# Substitutions in a nanobody against a colicin D immunity domain protein

The target was a colicin D immunity protein domain-containing protein from Chloroflexota.

Target sequence: MEFSCDDLVSAIAEHLAGRLSRKQLAAWAFDRFYELEQGEIIVPPEEEAVIRDALDDLMFADDAPFVLSEGELRQLMERLAQV

Starting nanobody, numbered sequentially along the chain: QVQLVESGGGLVQAGGSLRLSCAASGRVGKLLTMGWYRQAPGKQRELVAAITILGETSYGDFVKGRFTISRGNAKNTVYLQMNSLSVEDTAVYYCAATQNLLTPEERSDPSSYSYWGQGTQVTVSS

Computed backbone of the complex, before any changes:
Amino acid sequence: MEFSCDDLVSAIAEHLAGRLSRKQLAAWAFDRFYELEQGEIIVPPEEEAVIRDALDDLMFADDAPFVLSEGELRQLMERLAQV
Amino acid sequence: QVQLVESGGGLVQAGGSLRLSCAASGRVGKLLTMGWYRQAPGKQRELVAAITILGETSYGDFVKGRFTISRGNAKNTVYLQMNSLSVEDTAVYYCAATQNLLTPEERSDPSSYSYWGQGTQVTVSS
């Protein structure tokens, strides 16, 4: 199963649009991180480091003090879009 | 690099409708803001409509509810539905896009956009 920065951008966009809660986004990110560690998903090699870092940040972001602001999430989307 | 390809322009009678399409080609991530500008002979390029990946929209004042911008199901695709066209809408319409999430002010500034299409002519006859 392919996974890319585009999938992360889409998930963050769904959260910022109000269709995915902070808790749902974190759970989603945790599942993808676990799947990546188990070799169940494949990422472009040039995107791997950025994807791992983003998933790590997102999977803890449902609870203080790790909550990411809307501004931080918008900046993350921009970084992911530019890979 | 990224190429934006417009389609759907042409000749239409006043009061008529047209639907413009734009799709990005090439290796590129999601374009977070896409939109349409137009330029009539002897005039400066002006914002028609812009939309972000979050669904936030801006329209030029002259639109007055007649046009609707939307994102397509396909990656990096936008449409402009143009209704109640008048002769004053005659112009070349350009697709524009960027990897930045633009604010309302930035959406109206052509320098905020990194990619531009070649343009499609829209001609409205009376």

All structures and effects described here were predicted by computation, and none was verified by measurement.

## The CDR loops along the target's helices

The first design combined Leu32Arg in CDR1 with Leu54Ile in CDR2, and predicted binding was far weaker than for the starting nanobody. Leu32 had rested against the target's Met77, Glu78 and Ala81, while Leu54 had covered Ala13 and Leu16 on another target helix. Neither new side chain could be placed reliably. Forcing a charged arginine into a largely nonpolar contact was a plausible cause, but this design alone could not separate the two substitutions. The starting nanobody remained the best design so far.

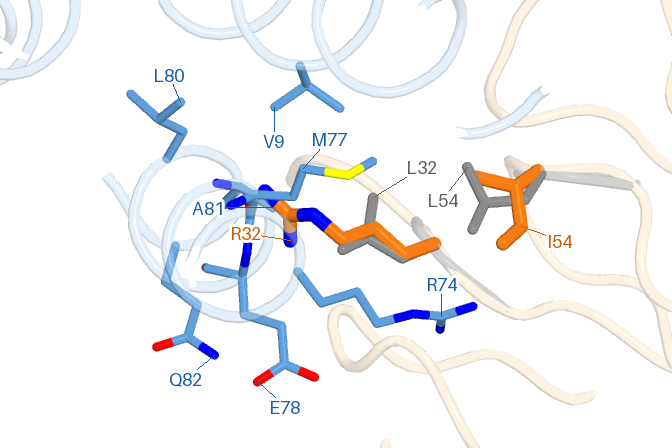
Leu32Arg and Leu54Ile laid onto the earlier pose, with old side chains in gray, new ones in orange and target residues, including Met77, Glu78 and Ala81, in blue. Only one of the repeated predictions is pictured each time, with dashes for its possible hydrogen bonds; the discussion ignores those that don't recur across predictions.

Pairing Gly29Ile in CDR1 with Asn100Ser in CDR3 made the modelled interaction weaker. Gly29 had only grazed the target's Asp6 and Ala81, and Asn100 had formed a hydrogen bond with the target's Gln82. The variant's binding geometry was too uncertain to reveal new contacts. Isoleucine may have restricted the loop where glycine had left it flexible, or serine may have been too short to reach Gln82. Neither substitution was kept.

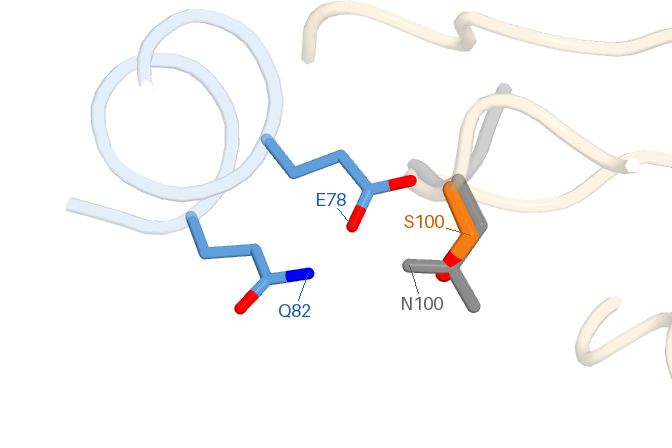
Asn100Ser beside the target's Glu78 and Gln82.

Gln99Asn, in CDR3, was predicted to be neutral. Gln99 had hydrogen-bonded to the backbone of the target's Ala81 and lain against both Ala81 and Gln82. Asparagine, one methylene shorter, retained only the packing with Ala81. Elsewhere, the binder's Arg27 gained a hydrogen bond to the target's Val83 backbone and its Lys30 met Ala81, while framework residue Lys75 lost a salt bridge to the target's Asp6. These gains and losses may have cancelled out, and Gln99 was retained.

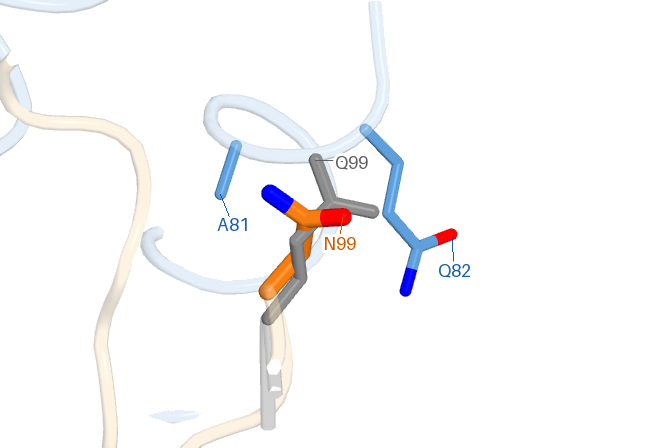
Gln99Asn with the target's Ala81 and Gln82.

## CDR1 and its neighbours around Asp6 and Ala81

With Lys30Gly in CDR1, predicted binding stayed about the same. Lys30 had leaned on the target's Asp6 and Val9 and used its backbone to hydrogen-bond with Asp6, whereas glycine made only glancing contact with Asp6 and Ala81. The binder also lost the Lys75 salt bridge and the packing of Gln99 against Ala81, although Arg27 again reached the Val83 backbone. The substitution was not adopted, but it suggested that the lysine side chain had contributed little overall.

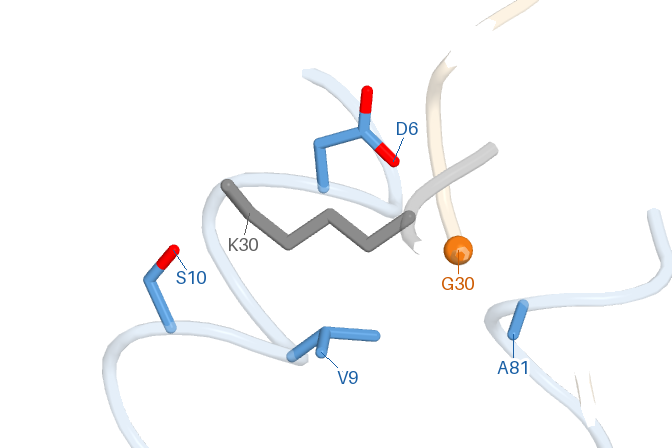
Lys30Gly near the target's Asp6, Val9, Ser10 and Ala81.

Lys30Ser was expected to leave affinity essentially unchanged. The small, polar serine formed a hydrogen bond with the target's Asp6 but gave up lysine's packing against Asp6 and Val9. The binder's Arg27 also gained a salt bridge to the target's Glu46. As with glycine, removing the positive charge carried no apparent cost, even next to an aspartate. The starting nanobody was still the best design so far.

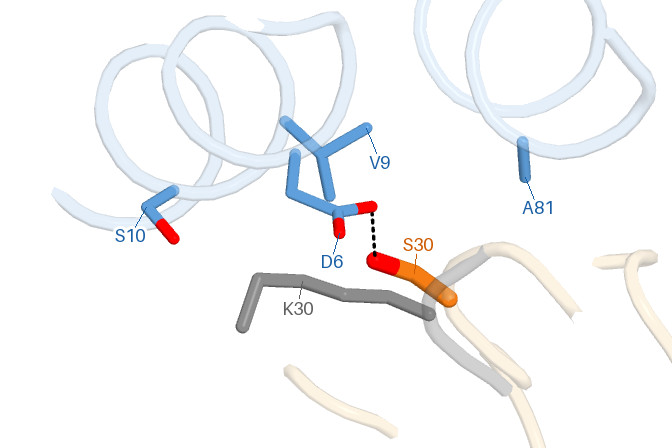
Lys30Ser near the target's Asp6, Val9, Ser10 and Ala81.

Leu32Tyr, in CDR1, was predicted to be strongly deleterious. Leucine had fitted against the helical surface formed by the target's Met77, Glu78 and Ala81, and with tyrosine no dependable arrangement of the complex emerged. Tyrosine, like the arginine tried earlier, was larger and more polar than leucine, so this site probably suited a compact aliphatic side chain. Here the loss could be assigned to position 32 alone, and leucine stayed.

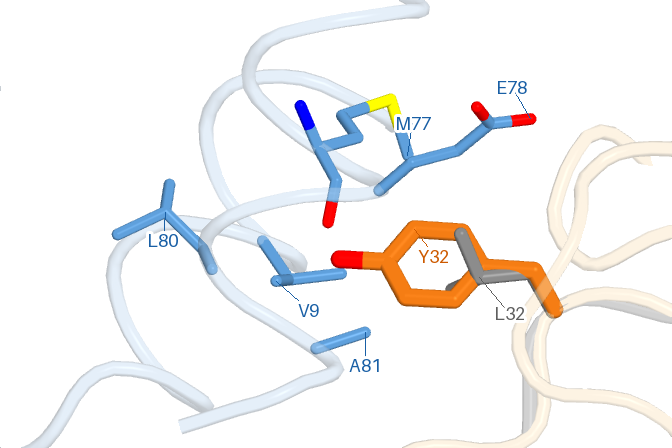
Leu32Tyr laid onto the earlier pose, among the target's Val9, Met77, Glu78, Leu80 and Ala81.

When Leu32Tyr was combined with Leu54Glu in CDR2, the modelled interaction was far weaker than in the best design so far. The two leucines had supplied nonpolar contact around the target's Met77 and Leu16, respectively, and the positions of their replacements were uncertain. A carboxylate seemed a poor match for Ala13 and Leu16. However, tyrosine had been very damaging by itself, so the design could not establish what glutamate did. Both substitutions were dropped.

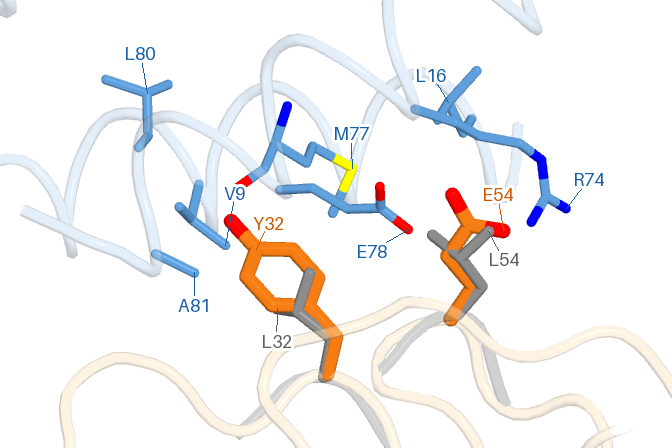
Leu32Tyr and Leu54Glu laid onto the earlier pose, with target residues including Leu16, Met77, Glu78 and Ala81.

Gly29Asn left predicted binding much as it was. Where glycine had scarcely met the target's Asp6 and Ala81, asparagine settled against Ala81 and hydrogen-bonded to the backbone of Ala81 and Val83, at the end of the target chain. The added contacts did not explain the lack of improvement, although the cost of stripping water from polar groups might have offset the new bonds. Glycine was retained.

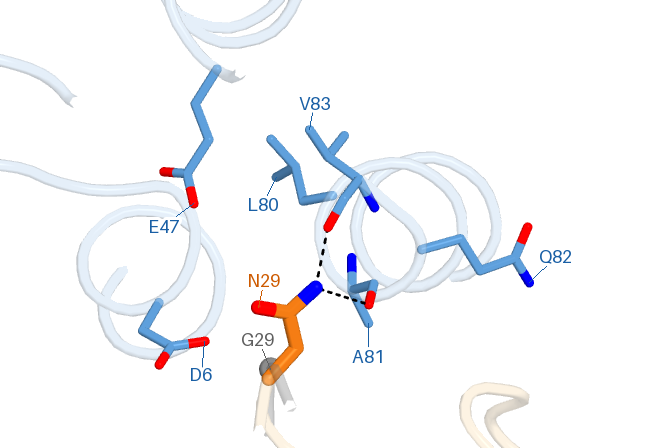
Gly29Asn with target residues including Asp6, Ala81 and Val83.

## CDR2 facing Arg74 and Leu16

Glu56Ala, in CDR2, was expected to reduce affinity. Glu56 had formed a salt bridge with Arg74 on a target helix, an interaction that alanine's methyl group could not supply. The variant could not be positioned with confidence, so the lost charge pair was a likely explanation rather than a visible one. Glutamate stayed in place.

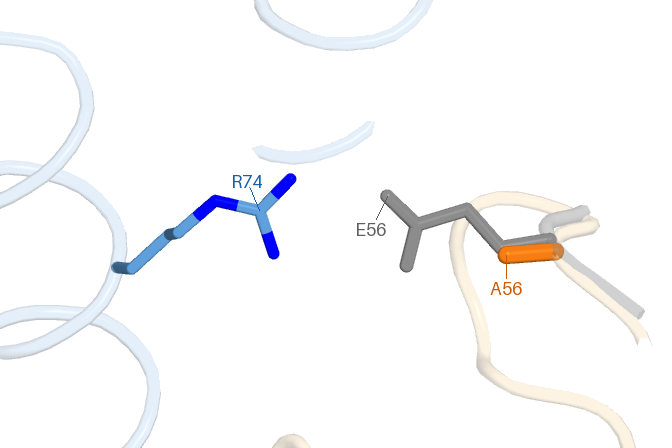
Glu56Ala opposite the target's Arg74.

Leu54Ile on its own made the modelled interaction stronger. Leucine had contacted the target's Ala13 and Leu16, while isoleucine sat against Leu16 and Ala17, a little farther along the helix. The two isomers were similarly hydrophobic, which pointed to shape: branching nearer the backbone probably fitted this nonpolar patch better. The gain came despite the loss of the salt bridge between the binder's Lys75 and the target's Asp6. It also implicated Leu32Arg as the damaging substitution in the first design. The Ile54 variant became the best design so far.

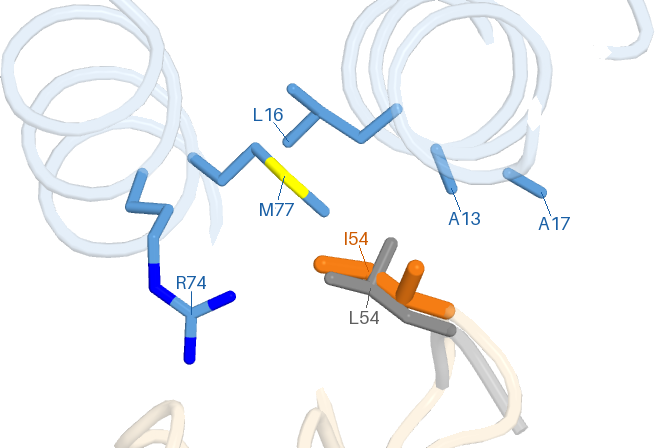
Leu54Ile with the target's Ala13, Leu16, Ala17, Arg74 and Met77.

## CDR1 and CDR3 at the two ends of the target chain

Added to the Ile54 design, Lys30Met was predicted to be beneficial. In this background, Lys30 had been only brushing the target's Asp6 and Ala81. Methionine lay against Asp6 and Val9, and the binder's Lys75 regained its salt bridge to Asp6. Glycine and serine had been neutral in the starting background, so removing the charge was probably not enough. More likely, a long, flexible, nonpolar side chain covered Val9 in a way that small or charged ones could not. Met30 was carried forward with Ile54.

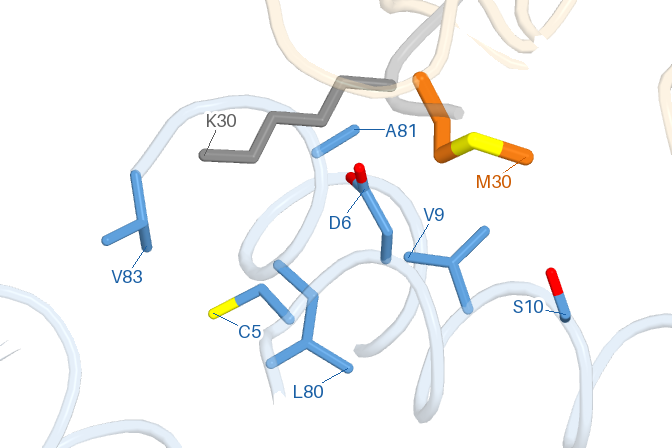
Lys30Met among target residues including Asp6, Val9 and Ala81.

Predicted binding became far weaker with Gly29Val. Glycine's light touch on the target's Asp6 and Ala81 gave way to no consistent contact at all. The nanobody also shifted on the target, and its CDR2 residue Ile53 came away from the target's Ala13. Valine shared a branched beta carbon with the isoleucine tried here earlier, whereas the tolerated asparagine did not. Such branching may have been incompatible with the shape of the loop, with consequences reaching beyond CDR1. The substitution was discarded.

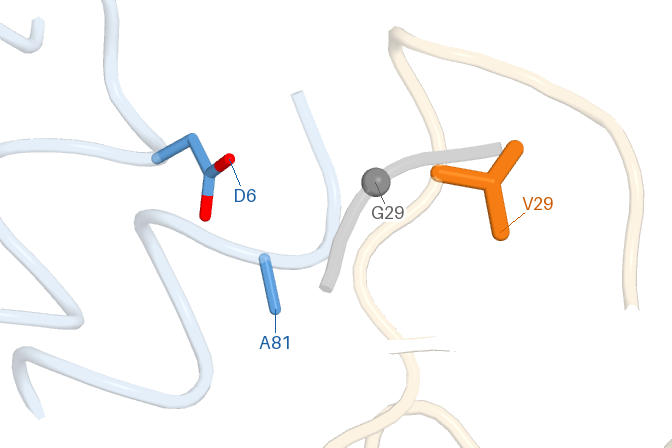
Gly29Val beside the target's Asp6 and Ala81.

In CDR3, Leu101Phe produced no clear change in the strength of the modelled interaction. Leu101 had rested on the target's Arg74 and Glu78, with a hydrogen bond from its backbone to Glu78. Phenylalanine preserved these contacts and extended to Met77. In CDR2, Ile53 also reached Met77, and Ile54 exchanged the target's Ala17 for Ala13. The site evidently had room for an aromatic ring, but the extra contact brought no predicted advantage, and Leu101 was kept.

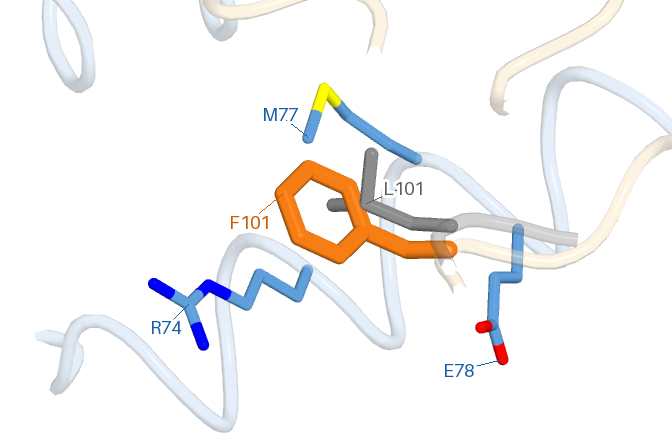
Leu101Phe against the target's Arg74, Met77 and Glu78.

Together, Gly29Arg in CDR1 and Asn100Arg in CDR3 were expected to enhance affinity. In place of glycine's marginal contacts, Arg29 formed salt bridges with the target's Asp6 and Glu47, lay along Ala81 and hydrogen-bonded to the Val83 backbone. The neighbouring Met30 gained a backbone hydrogen bond to Asp6. Arg100, by contrast, lost asparagine's hydrogen bond to the target's Gln82 and only skimmed Glu78 and Gln82, while the binder's Gln99 also lost its packing against Gln82.

The contacts suggested that Arg29 was useful, since it could carry a positive charge to two acidic residues without branching near the backbone. Neither substitution was tested alone, however, so the gain belonged to the pair. Both joined Met30 and Ile54 in the best design so far.

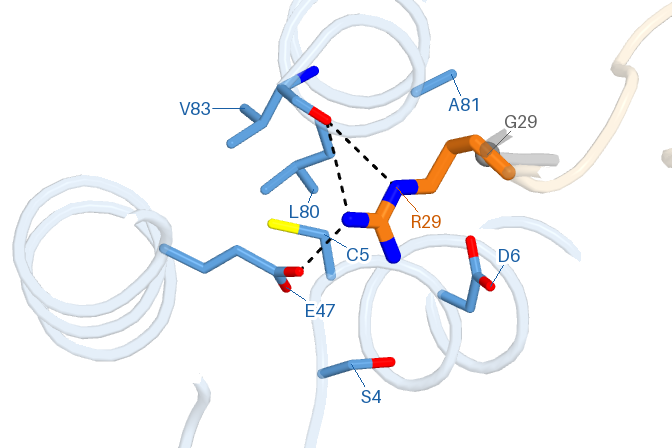
Gly29Arg with target residues including Asp6, Glu47, Ala81 and Val83.

Leu101Ile was predicted to be neutral in this new background. Isoleucine maintained the contact with the target's Arg74 and the backbone hydrogen bond to Glu78, but its side chain met Met77 instead of Glu78. The binder's Ile54 additionally touched Arg74. Leucine, phenylalanine and isoleucine had thus all served similarly, perhaps because each offered a hydrophobic surface while preserving the same backbone bond. Leucine remained.

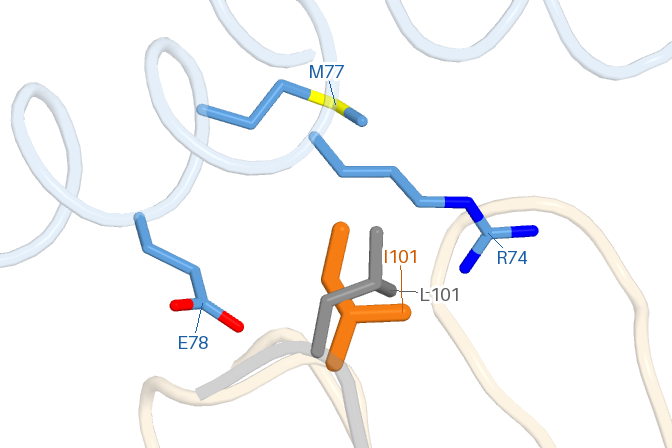
Leu101Ile against the target's Arg74, Met77 and Glu78.

## CDR2 on the Ala13 to Ala17 patch

Ile54Leu, which restored the starting residue, weakened predicted binding. Its contacts moved from the target's Leu16 and Ala17 back to Ala13 and Leu16, reversing the earlier change. The preference for isoleucine had therefore persisted after the substitutions in CDR1 and CDR3, supporting the inference that it reflected local fit. Ile54 was retained.

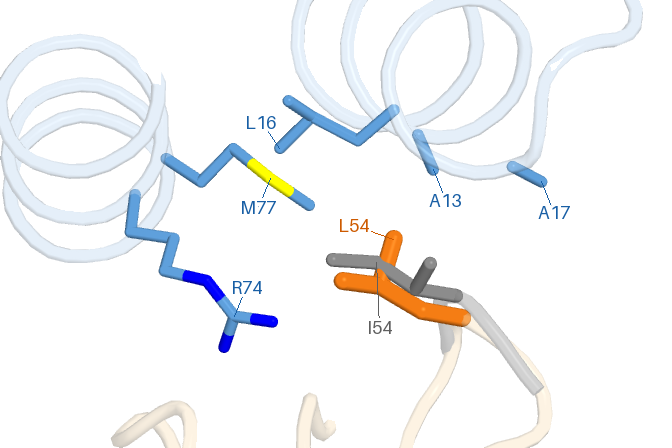
Ile54Leu with the target's Ala13, Leu16, Ala17, Arg74 and Met77.

## The interface as a whole

The best design overall carried Gly29Arg, Lys30Met, Leu54Ile and Asn100Arg. Its predicted binding was far stronger than that of the starting nanobody, and its interface was modelled with confidence.

Final sequence: QVQLVESGGGLVQAGGSLRLSCAASGRVRMLLTMGWYRQAPGKQRELVAAITIIGETSYGDFVKGRFTISRGNAKNTVYLQMNSLSVEDTAVYYCAATQRLLTPEERSDPSSYSYWGQGTQVTVSS

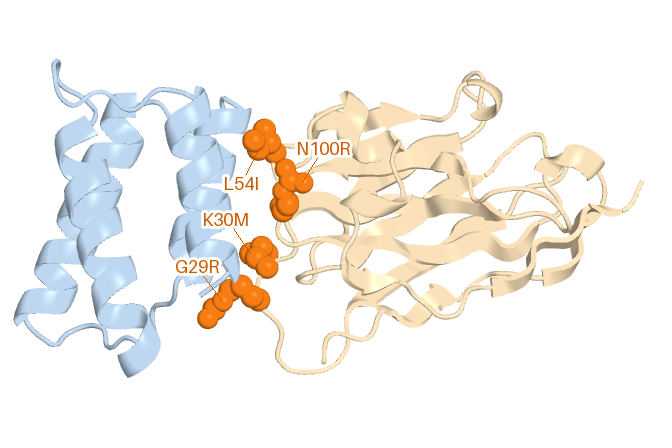
The whole final complex, with the target in pale blue, the binder in pale orange and the side chains that differ from the start as orange spheres.

The predictions favored a binder that covered the target's helices with well-fitted nonpolar side chains: methionine at position 30 over Val9, leucine at 32 against Met77, Glu78 and Ala81, and isoleucines at 53 and 54 across Ala13, Leu16 and Ala17. Binder position 101 was more permissive, accepting each hydrophobic residue tried while its backbone bonded to the target's Glu78.

Around these contacts, the predictions favored complementary charges. The binder's Glu56 paired with the target's Arg74, despite lying near the like-charged Glu70. Arg29, introduced together with Arg100, engaged the target's Asp6 and Glu47. The binder's Lys75 salt bridge and Gln99 hydrogen bond were present too, but appeared more dispensable.

The changes to avoid, according to the predictions, were large, more polar residues at position 32, beta-branched residues at 29, removal of the acid at 56 and a return to leucine at 54. Extra contacts alone did not reliably strengthen predicted binding, which seemed to depend more on matching each side chain's shape and charge to the surface it faced.